# A minibinder against an SMI1/KNR4 family protein

The surface this binder covers on its target, an SMI1/KNR4 family protein, is a patchwork of short helices, strands and loops. Exposed aromatic and aliphatic side chains lie among serines and charged groups, most of them acidic. The binder is a helical chain of 74 residues.

Target: MSTAEHLAAIDLLRSREFPAEHGRSPCGVGGPGYHIAELLTSGDFWEDDGTQWEATSVQYDAERDGLTVLLTERWGAPQIFSLASAFERAQGDVYDDGGEAGDDGEAGAAEEIPEPWGSLSSSVPDLHLWRVDGRWIALGVSQWDKELPFQLLAVVTEIDPP

Starting binder: RRPRSREEWVDFFVERFEKVGKRFPGNAPIYADMFLSPAEWLVRHLDDGSEDAEELLERLKERFEEVAERLEQQ

The predicted pose of the binder on its target:
């Protein structure tokens, strides 16, 4: 799929109503207040010595960056948003220094990361993020496990990132 | 090691899903749908003689739902 086709897919995603319930869609996943499009999917890395993984990682970062260059012309420079901080808060170990305040450290607990950001944090290390027309738009490269494919993702959501 | 049987593929994906779902137990149903995407892609591109990808995917969905329900109740 070309960069122009990716841009068209993002524009289409921006025009769609959000689903009432969480579920799969023809282009990816969606739910109340969010859409996630799976723009590109790589092969797997089961019998890879690391060479194909590295080449594919570089390719997917370049695909994301190429889209970002074009979207910067439309929307300005993105924020580079790290999901790693959100992931660390989701681990919920705030009371580990011996304080008695912790019922369960609810303020730092995993349940405080709203979807789709909680789920994205499990596969996407960082995002290129824009605020456009009252919604968030993001690009990221996902991989759920080292043997599994990379995917290039586009996210459209009205839900504030953590 | 790459799974070599239908049962091994189901176990592989379920194990990976449960590992992720334990991080955010309240979000497990959403994780199930998001994680299913790479699983479906890989299952549809298997070159192991399996012709019944839809049956395998249905088993995965059933197992993911069972795991998600268990995680939500913790």
């Amino acid at each position: 799929m070309s960069t122009a086709e990716h841009l068209a897919a993002i524009d289409l995603l921006r025009s769609r109503e959000f689903p009432a319930e969480h579920g799969r869609s023809p282009c990816g996943v969606g739910g109340p207040g969010y859409h996630i499009a799976e723009l590109l999917t790589s092969g797997d890395f089961w019998e890879d010595d690391g060479t194909q993984w590295e080449a594919t990682s570089v390719q997917y970062d370049a695909e994301r960056d190429g889209l970002t260059v074009l979207l910067t012309e439309r929307w300005g420079a993105p924020q580079i948003f790290s999901l790693a901080s959100a992931f660390e808060r989701a681990q919920g170990d705030v009371y580990d220094d011996g304080g008695e305040a912790g019922d369960d450290g609810e303020a730092g607990a995993a349940e405080e990361i709203p979807e789709p950001w909680g789920s994205l944090s499990s596969s996407v290390p960082d995002l290129h993020l824009w605020r456009v027309d009252g919604r968030w738009i993001a690009l990221g490269v996902s991989q759920w496990d080292k043997e599994l494919p990379f995917q290039l993702l586009a996210v459209v959501t009205e839900i504030d990132p953590p | 090691r790459r799974p070599r049987s239908r049962e091994e593929w189901v176990d592989f994906f379920v194990e990976r899903f449960e590992k992720v779902g334990k991080r955010f137990p309240g979000n497990a149903p959403i994780y199930a749908d998001m994680f299913l995407s790479p699983a479906e892609w890989l299952v549809r591109h298997l070159d192991d003689g399996s012709e019944d990808a839809e049956e395998l995917l249905e088993r995965l969905k059933e197992r993911f739902e069972e795991v998600a329900e268990r995680l939500e109740q913790q």

Every structure and outcome here comes from prediction rather than measurement, so real binding may differ. Each mutant is compared with the baseline, the best design up to that point. Mutations are always in the binder, and the residues named as their contacts belong to the target.

## The two contact helices

The first mutant changes arginine 2 to aspartate, phenylalanine 13 to leucine and serine 37 to glutamate. The original residues rest on Trp46, lie against Leu148 and hydrogen-bond to Glu38 and Gln151, respectively. It ranks worse, and no reliable placement of the binder emerges. A carboxylate beside the target's Glu38 is a plausible problem, though any of the three could contribute.

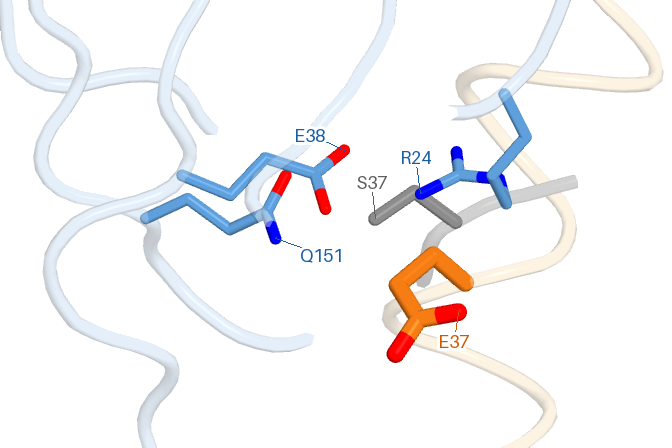
Serine 37 to glutamate, with the old side chain gray, the new one orange, and target Arg24, Glu38 and Gln151 blue. In every panel, a dashed line is a polar contact in that particular model; the text goes by what most predictions agree on, which may be fewer bonds.

Next come valine 20 to isoleucine, leucine 36 to valine and glutamate 40 to methionine. The valine touches Ser122 and Trp144, the leucine grazes Arg24, and the glutamate forms a salt bridge with it. The mutant comes out about level in the prediction and is not kept. Isoleucine retains the same partners, while the other two new residues pack against Arg24, perhaps offsetting the lost bridge.

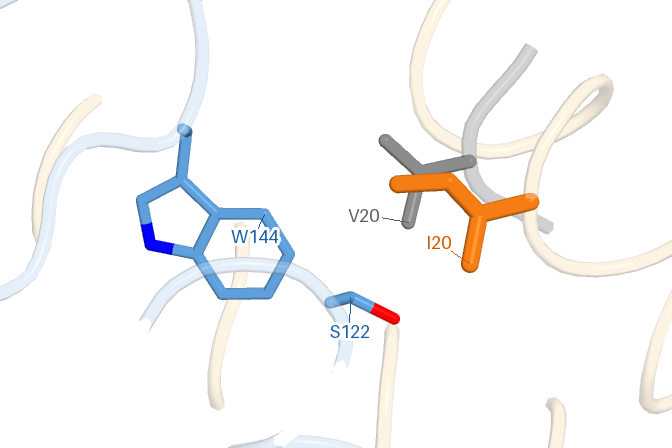
Valine 20 to isoleucine, with target Ser122 and Trp144.

Phenylalanine 35 to valine replaces a ring lying on Trp144 and Leu148, and serine 37 to lysine replaces the hydroxyl bonded to Glu38 and Gln151. The pair is predicted to impair binding, and the binder's position is again uncertain. Valine may be too short to cover the hydrophobic patch, or lysine too long for its polar niche.

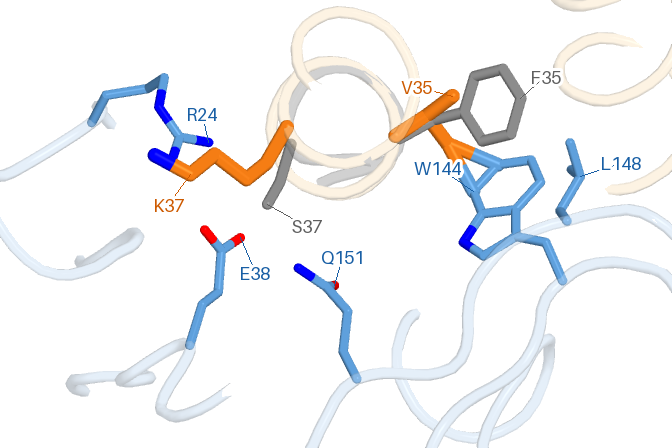
Serine 37 to lysine and phenylalanine 35 to valine, with target Glu38, Gln151, Trp144 and Leu148.

## The serine cluster and the loop around Leu148

Tryptophan 9 to leucine, glycine 26 to arginine and methionine 34 to arginine are made together. The tryptophan touches Trp46, the glycine has no regular partner, and the methionine lies against Ile36 and Ser119. This mutant comes out ahead in the prediction and becomes the baseline. The binder's Leu9 leaves the interface, its Arg26 touches Glu112, and its Arg34 packs on Val29 and Trp144 while hydrogen-bonding to Ser119 and Ser123. A guanidinium suits a cluster of hydroxyls, making Arg34 a likely but unproven source of the gain.

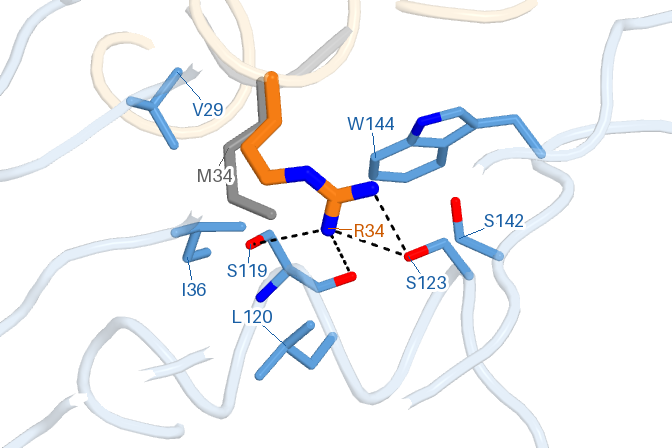
Methionine 34 to arginine, with target Val29, Ser119, Ser123 and Trp144.

Phenylalanine 13 to tryptophan enlarges the ring on Leu148, and leucine 46 to arginine alters a loop residue with no consistent target contact. The combination is computed to be favorable, and both mutations are carried forward. The indole spans Leu148 and Pro149, which may explain the result, since the new arginine still has no partner. The binder's Arg4 also takes over from its Arg2 in a salt bridge to Asp44.

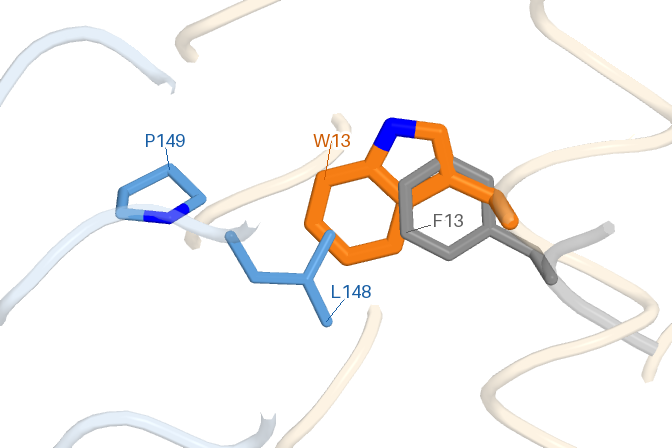
Phenylalanine 13 to tryptophan, with target Leu148 and Pro149.

The next mutant takes arginine 16 to aspartate and arginine 34 to glutamate. The former bridges to Asp145 and Glu147, and the latter bonds to Ser119, Ser123 and Ser142. It ranks far worse. The aspartate sits near Asp145 and the glutamate near Glu115, with only the Ser119 hydrogen bond surviving. Repulsion has probably replaced attraction at both sites.

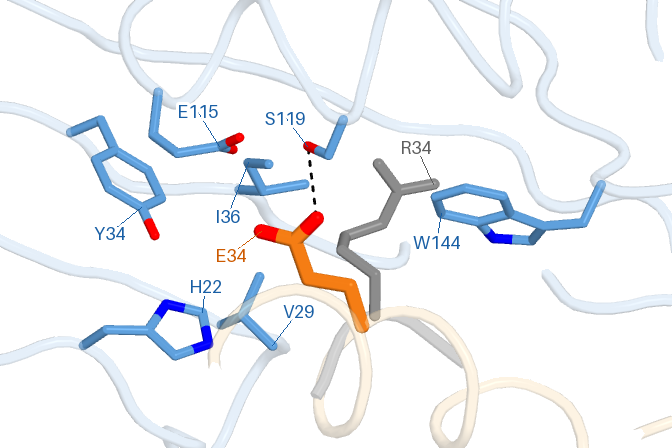
Arginine 34 to glutamate, with target Val29, Glu115, Ser119 and Trp144.

## Aromatic and polar contacts across the face

Phenylalanine 24 to aspartate is combined with aspartate 33 to tyrosine and phenylalanine 35 to tryptophan. Originally, position 24 covers Phe87, Ala90 and Gln91, position 33 meets Gly23 and Arg24, and position 35 lies on Trp144 and Leu148. The mutant falls behind in the prediction. Tyrosine adds His22 and Val29 and tryptophan keeps the old partners, but the new aspartate only brushes Gly118. Uncovering the Phe87 patch is a likely cost.

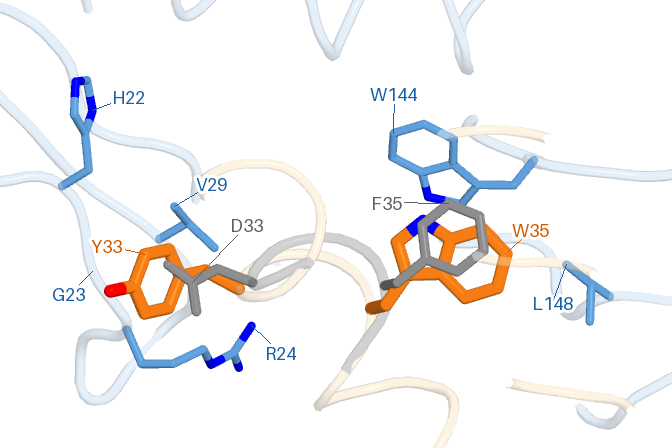
Aspartate 33 to tyrosine and phenylalanine 35 to tryptophan, with target His22, Arg24, Val29, Trp144 and Leu148.

Tryptophan 13 to isoleucine exchanges the ring on Leu148 and Pro149, while serine 37 to asparagine exchanges the partner of Glu38 and Gln151. Together they are computed to be unfavorable. Asparagine packs on Glu38 and bonds to Thr41 and Gln151, but isoleucine makes no lasting contact, and the binder's Phe12 also lets go of Leu148. That lost packing may be responsible.

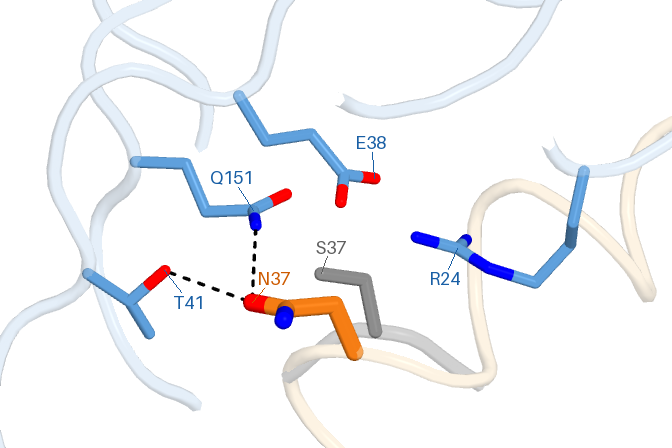
Serine 37 to asparagine, with target Glu38, Thr41 and Gln151.

## The acidic edge

Lysine 19 to glutamate reverses a charge that only just reaches Asp145. This single mutation is predicted to be harmful. The glutamate finds no partner, and the bridge from the binder's Arg4 to Asp44 disappears. Even a peripheral positive charge seems useful beside this acidic loop.

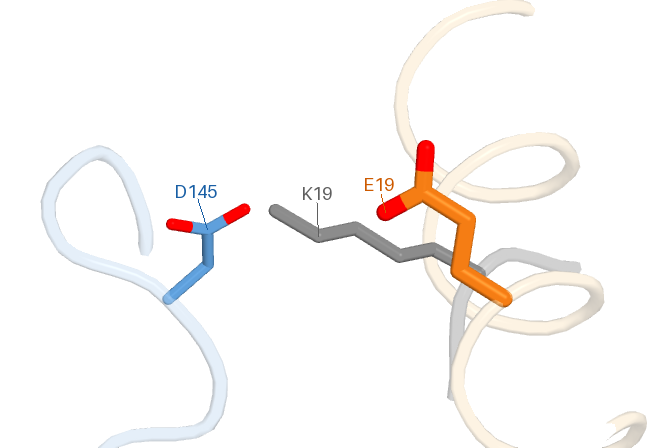
Lysine 19 to glutamate, with target Asp145.

Phenylalanine 35 to tyrosine adds a hydroxyl to the ring on Trp144 and Leu148, and leucine 42 to phenylalanine enlarges a residue touching Gly43, Asp44 and Pro149. The mutant ranks worse. Tyrosine keeps both partners, whereas the new phenylalanine lies on Asp44 and Trp46, and the binder's Arg4 loses those same two residues. Crowding is possible, but so is a cost for burying the hydroxyl.

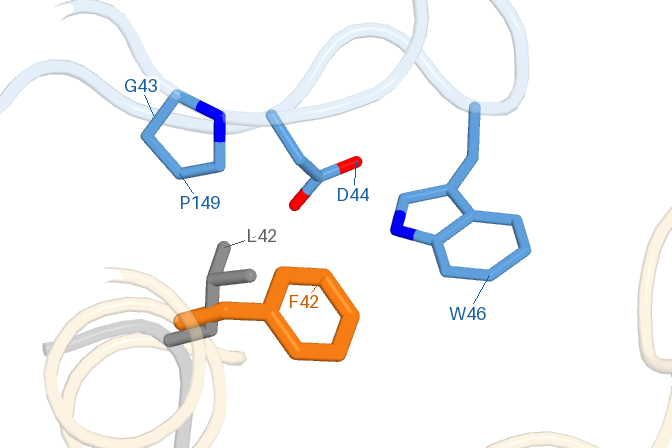
Leucine 42 to phenylalanine, with target Gly43, Asp44, Trp46 and Pro149.

Arginine 16 to leucine, alone, changes the residue that packs on Asp145 and Leu148 and pairs with both Asp145 and Glu147. It is predicted to impair binding severely. Leucine preserves the packing but can form neither salt bridge. As aspartate here also belongs to a much poorer mutant, the positive charge appears to be what counts.

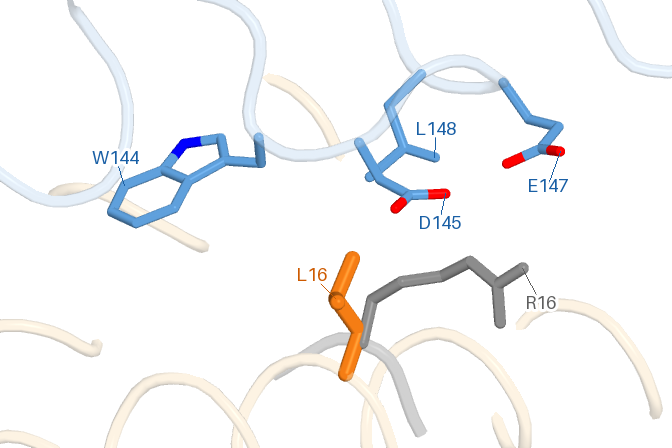
Arginine 16 to leucine, with target Asp145, Glu147 and Leu148.

## Around the target's Arg24

Arginine 2 to asparagine, aspartate 33 to alanine and glutamate 40 to glutamine neutralize three charges. The arginine skims Trp46 and Glu47, the aspartate packs on Gly23 and Arg24, and the glutamate lightly touches Arg24. The result comes out behind in the prediction. Asparagine still skims Glu47, alanine keeps a backbone hydrogen bond to Arg24 without packing on it, and glutamine loses contact. Stripping two acids from around a target arginine may be the cause.

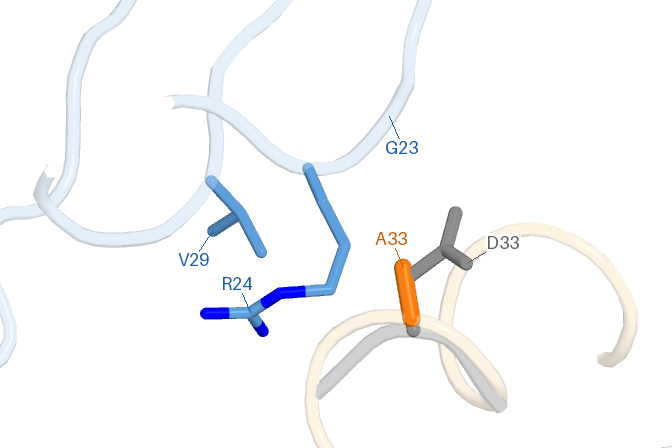
Aspartate 33 to alanine, with target Gly23, Arg24 and Val29.

Leucine 36 to lysine alters another residue lying against Arg24. It is computed to be unfavorable. The lysine hardly reaches the arginine, suggesting that a nonpolar neighbor, such as leucine or the earlier valine, suits it better than a second positive charge.

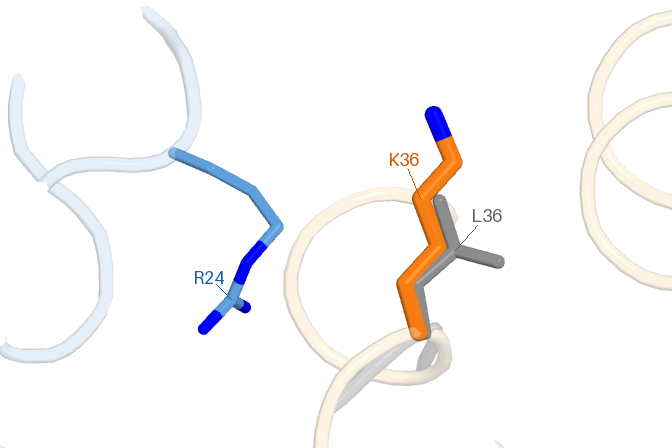
Leucine 36 to lysine, with target Arg24.

Serine 37 to asparagine now appears by itself, again replacing the hydroxyl bonded to Glu38 and Gln151. It ranks far better and becomes the baseline. The amide bonds to Arg24, Glu38 and the backbone of Gly28. Able to donate and accept hydrogen bonds, it seems well matched to a site holding both charges. This also points to isoleucine 13 as the liability in the earlier pairing, although the asparagine took different partners there.

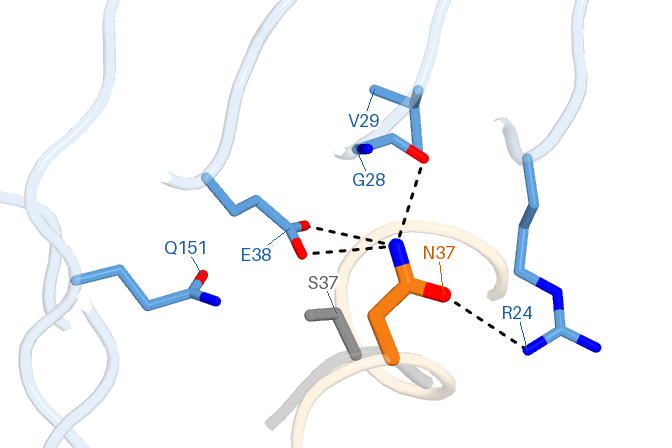
Serine 37 to asparagine, with target Arg24, Gly28 and Glu38.

Aspartate 33 to glutamate lengthens the side chain on Gly23 and Arg24, and leucine 42 to isoleucine reshapes one loosely touching Gly43, Asp44 and Pro149. Conservative as they look, they leave the mutant far behind in the prediction. Both keep their neighbors, but the binder's Asn37 loses its bonds to Arg24 and Gly28. That network may depend on precise local geometry.

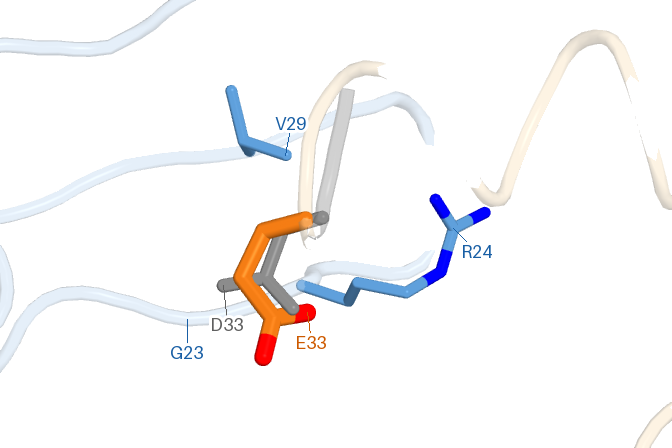
Aspartate 33 to glutamate, with target Gly23, Arg24 and Val29.

## The first helix and outlying positions

Arginine 23 to lysine comes with leucine 36 to isoleucine and alanine 39 to leucine. The arginine hydrogen-bonds to Gln91, the leucine packs on Arg24, and the alanine has no steady partner. The set is computed to be strongly unfavorable. Lysine rests on Phe87 without the hydrogen bond, isoleucine loosens its hold on Arg24, and position 39 stays out of contact. These modest changes do not clearly explain so large a drop.

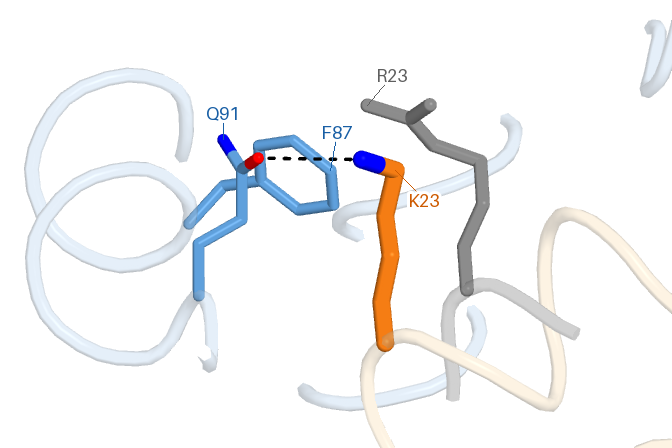
Arginine 23 to lysine, with target Phe87 and Gln91.

Tryptophan 13 to isoleucine revisits the ring on Leu148 and Pro149, this time with lysine 61 to isoleucine, which removes a positive charge near Arg24. The mutant ranks much worse. Neither isoleucine keeps a target contact, the binder's Phe12 and Arg16 come off Leu148, and its Lys19 loses a bridge to Asp145. Any relief from repulsion is apparently outweighed by losing a ring that supports its neighbors.

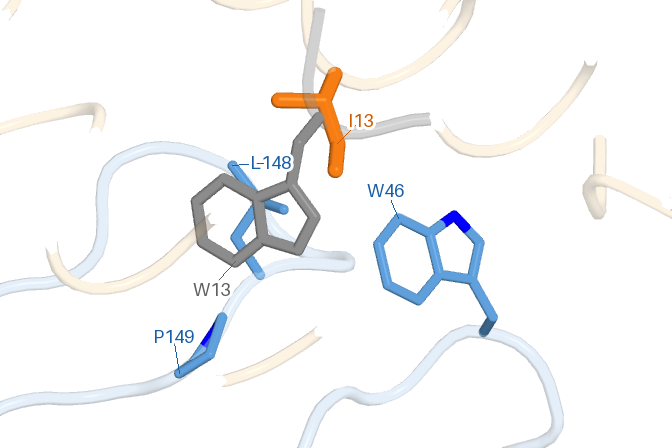
Tryptophan 13 to isoleucine, with target Trp46, Leu148 and Pro149.

## What the surface favors

The best design is the baseline established by serine 37 to asparagine alone. It also carries Leu9, Trp13, Arg26, Arg34 and Arg46, and it ranks far better than the start, with a confidently predicted interface.

Final binder: RRPRSREELVDFWVERFEKVGKRFPRNAPIYADRFLNPAEWLVRHRDDGSEDAEELLERLKERFEEVAERLEQQ

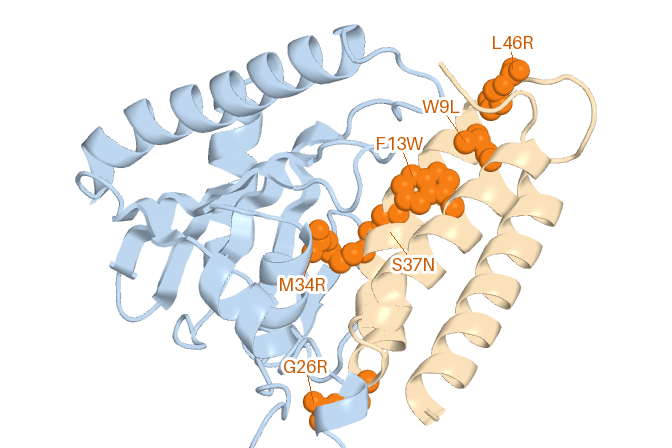
The final complex, with the target pale blue, the binder pale orange and side chains that differ from the start as orange spheres.

The predictions favor aromatic rings on the target's hydrophobic patches: the binder's Phe12 and Trp13 around Leu148, its Phe35 on Trp144 and Leu148, and its Phe24 on Phe87. They favor positive charge at binder positions 16 and 19, facing the loop that holds Asp145 and Glu147, and a long hydrogen-bond donor, arginine, at 34 among the target's serines. Near the target's Arg24, they prefer a neutral amide at 37, aspartate at 33 and a nonpolar residue at 36. Single mutations support the choices at 16, 19, 36 and 37, while the rest are inferred from combinations and contacts.

The computed results argue against acids facing the acidic loop, lysine at 36, charged residues at 37 and smaller aliphatic replacements for the rings at 13 and 35. Even conservative substitutions deserve caution where they could disturb the hydrogen bonds of the binder's Asn37.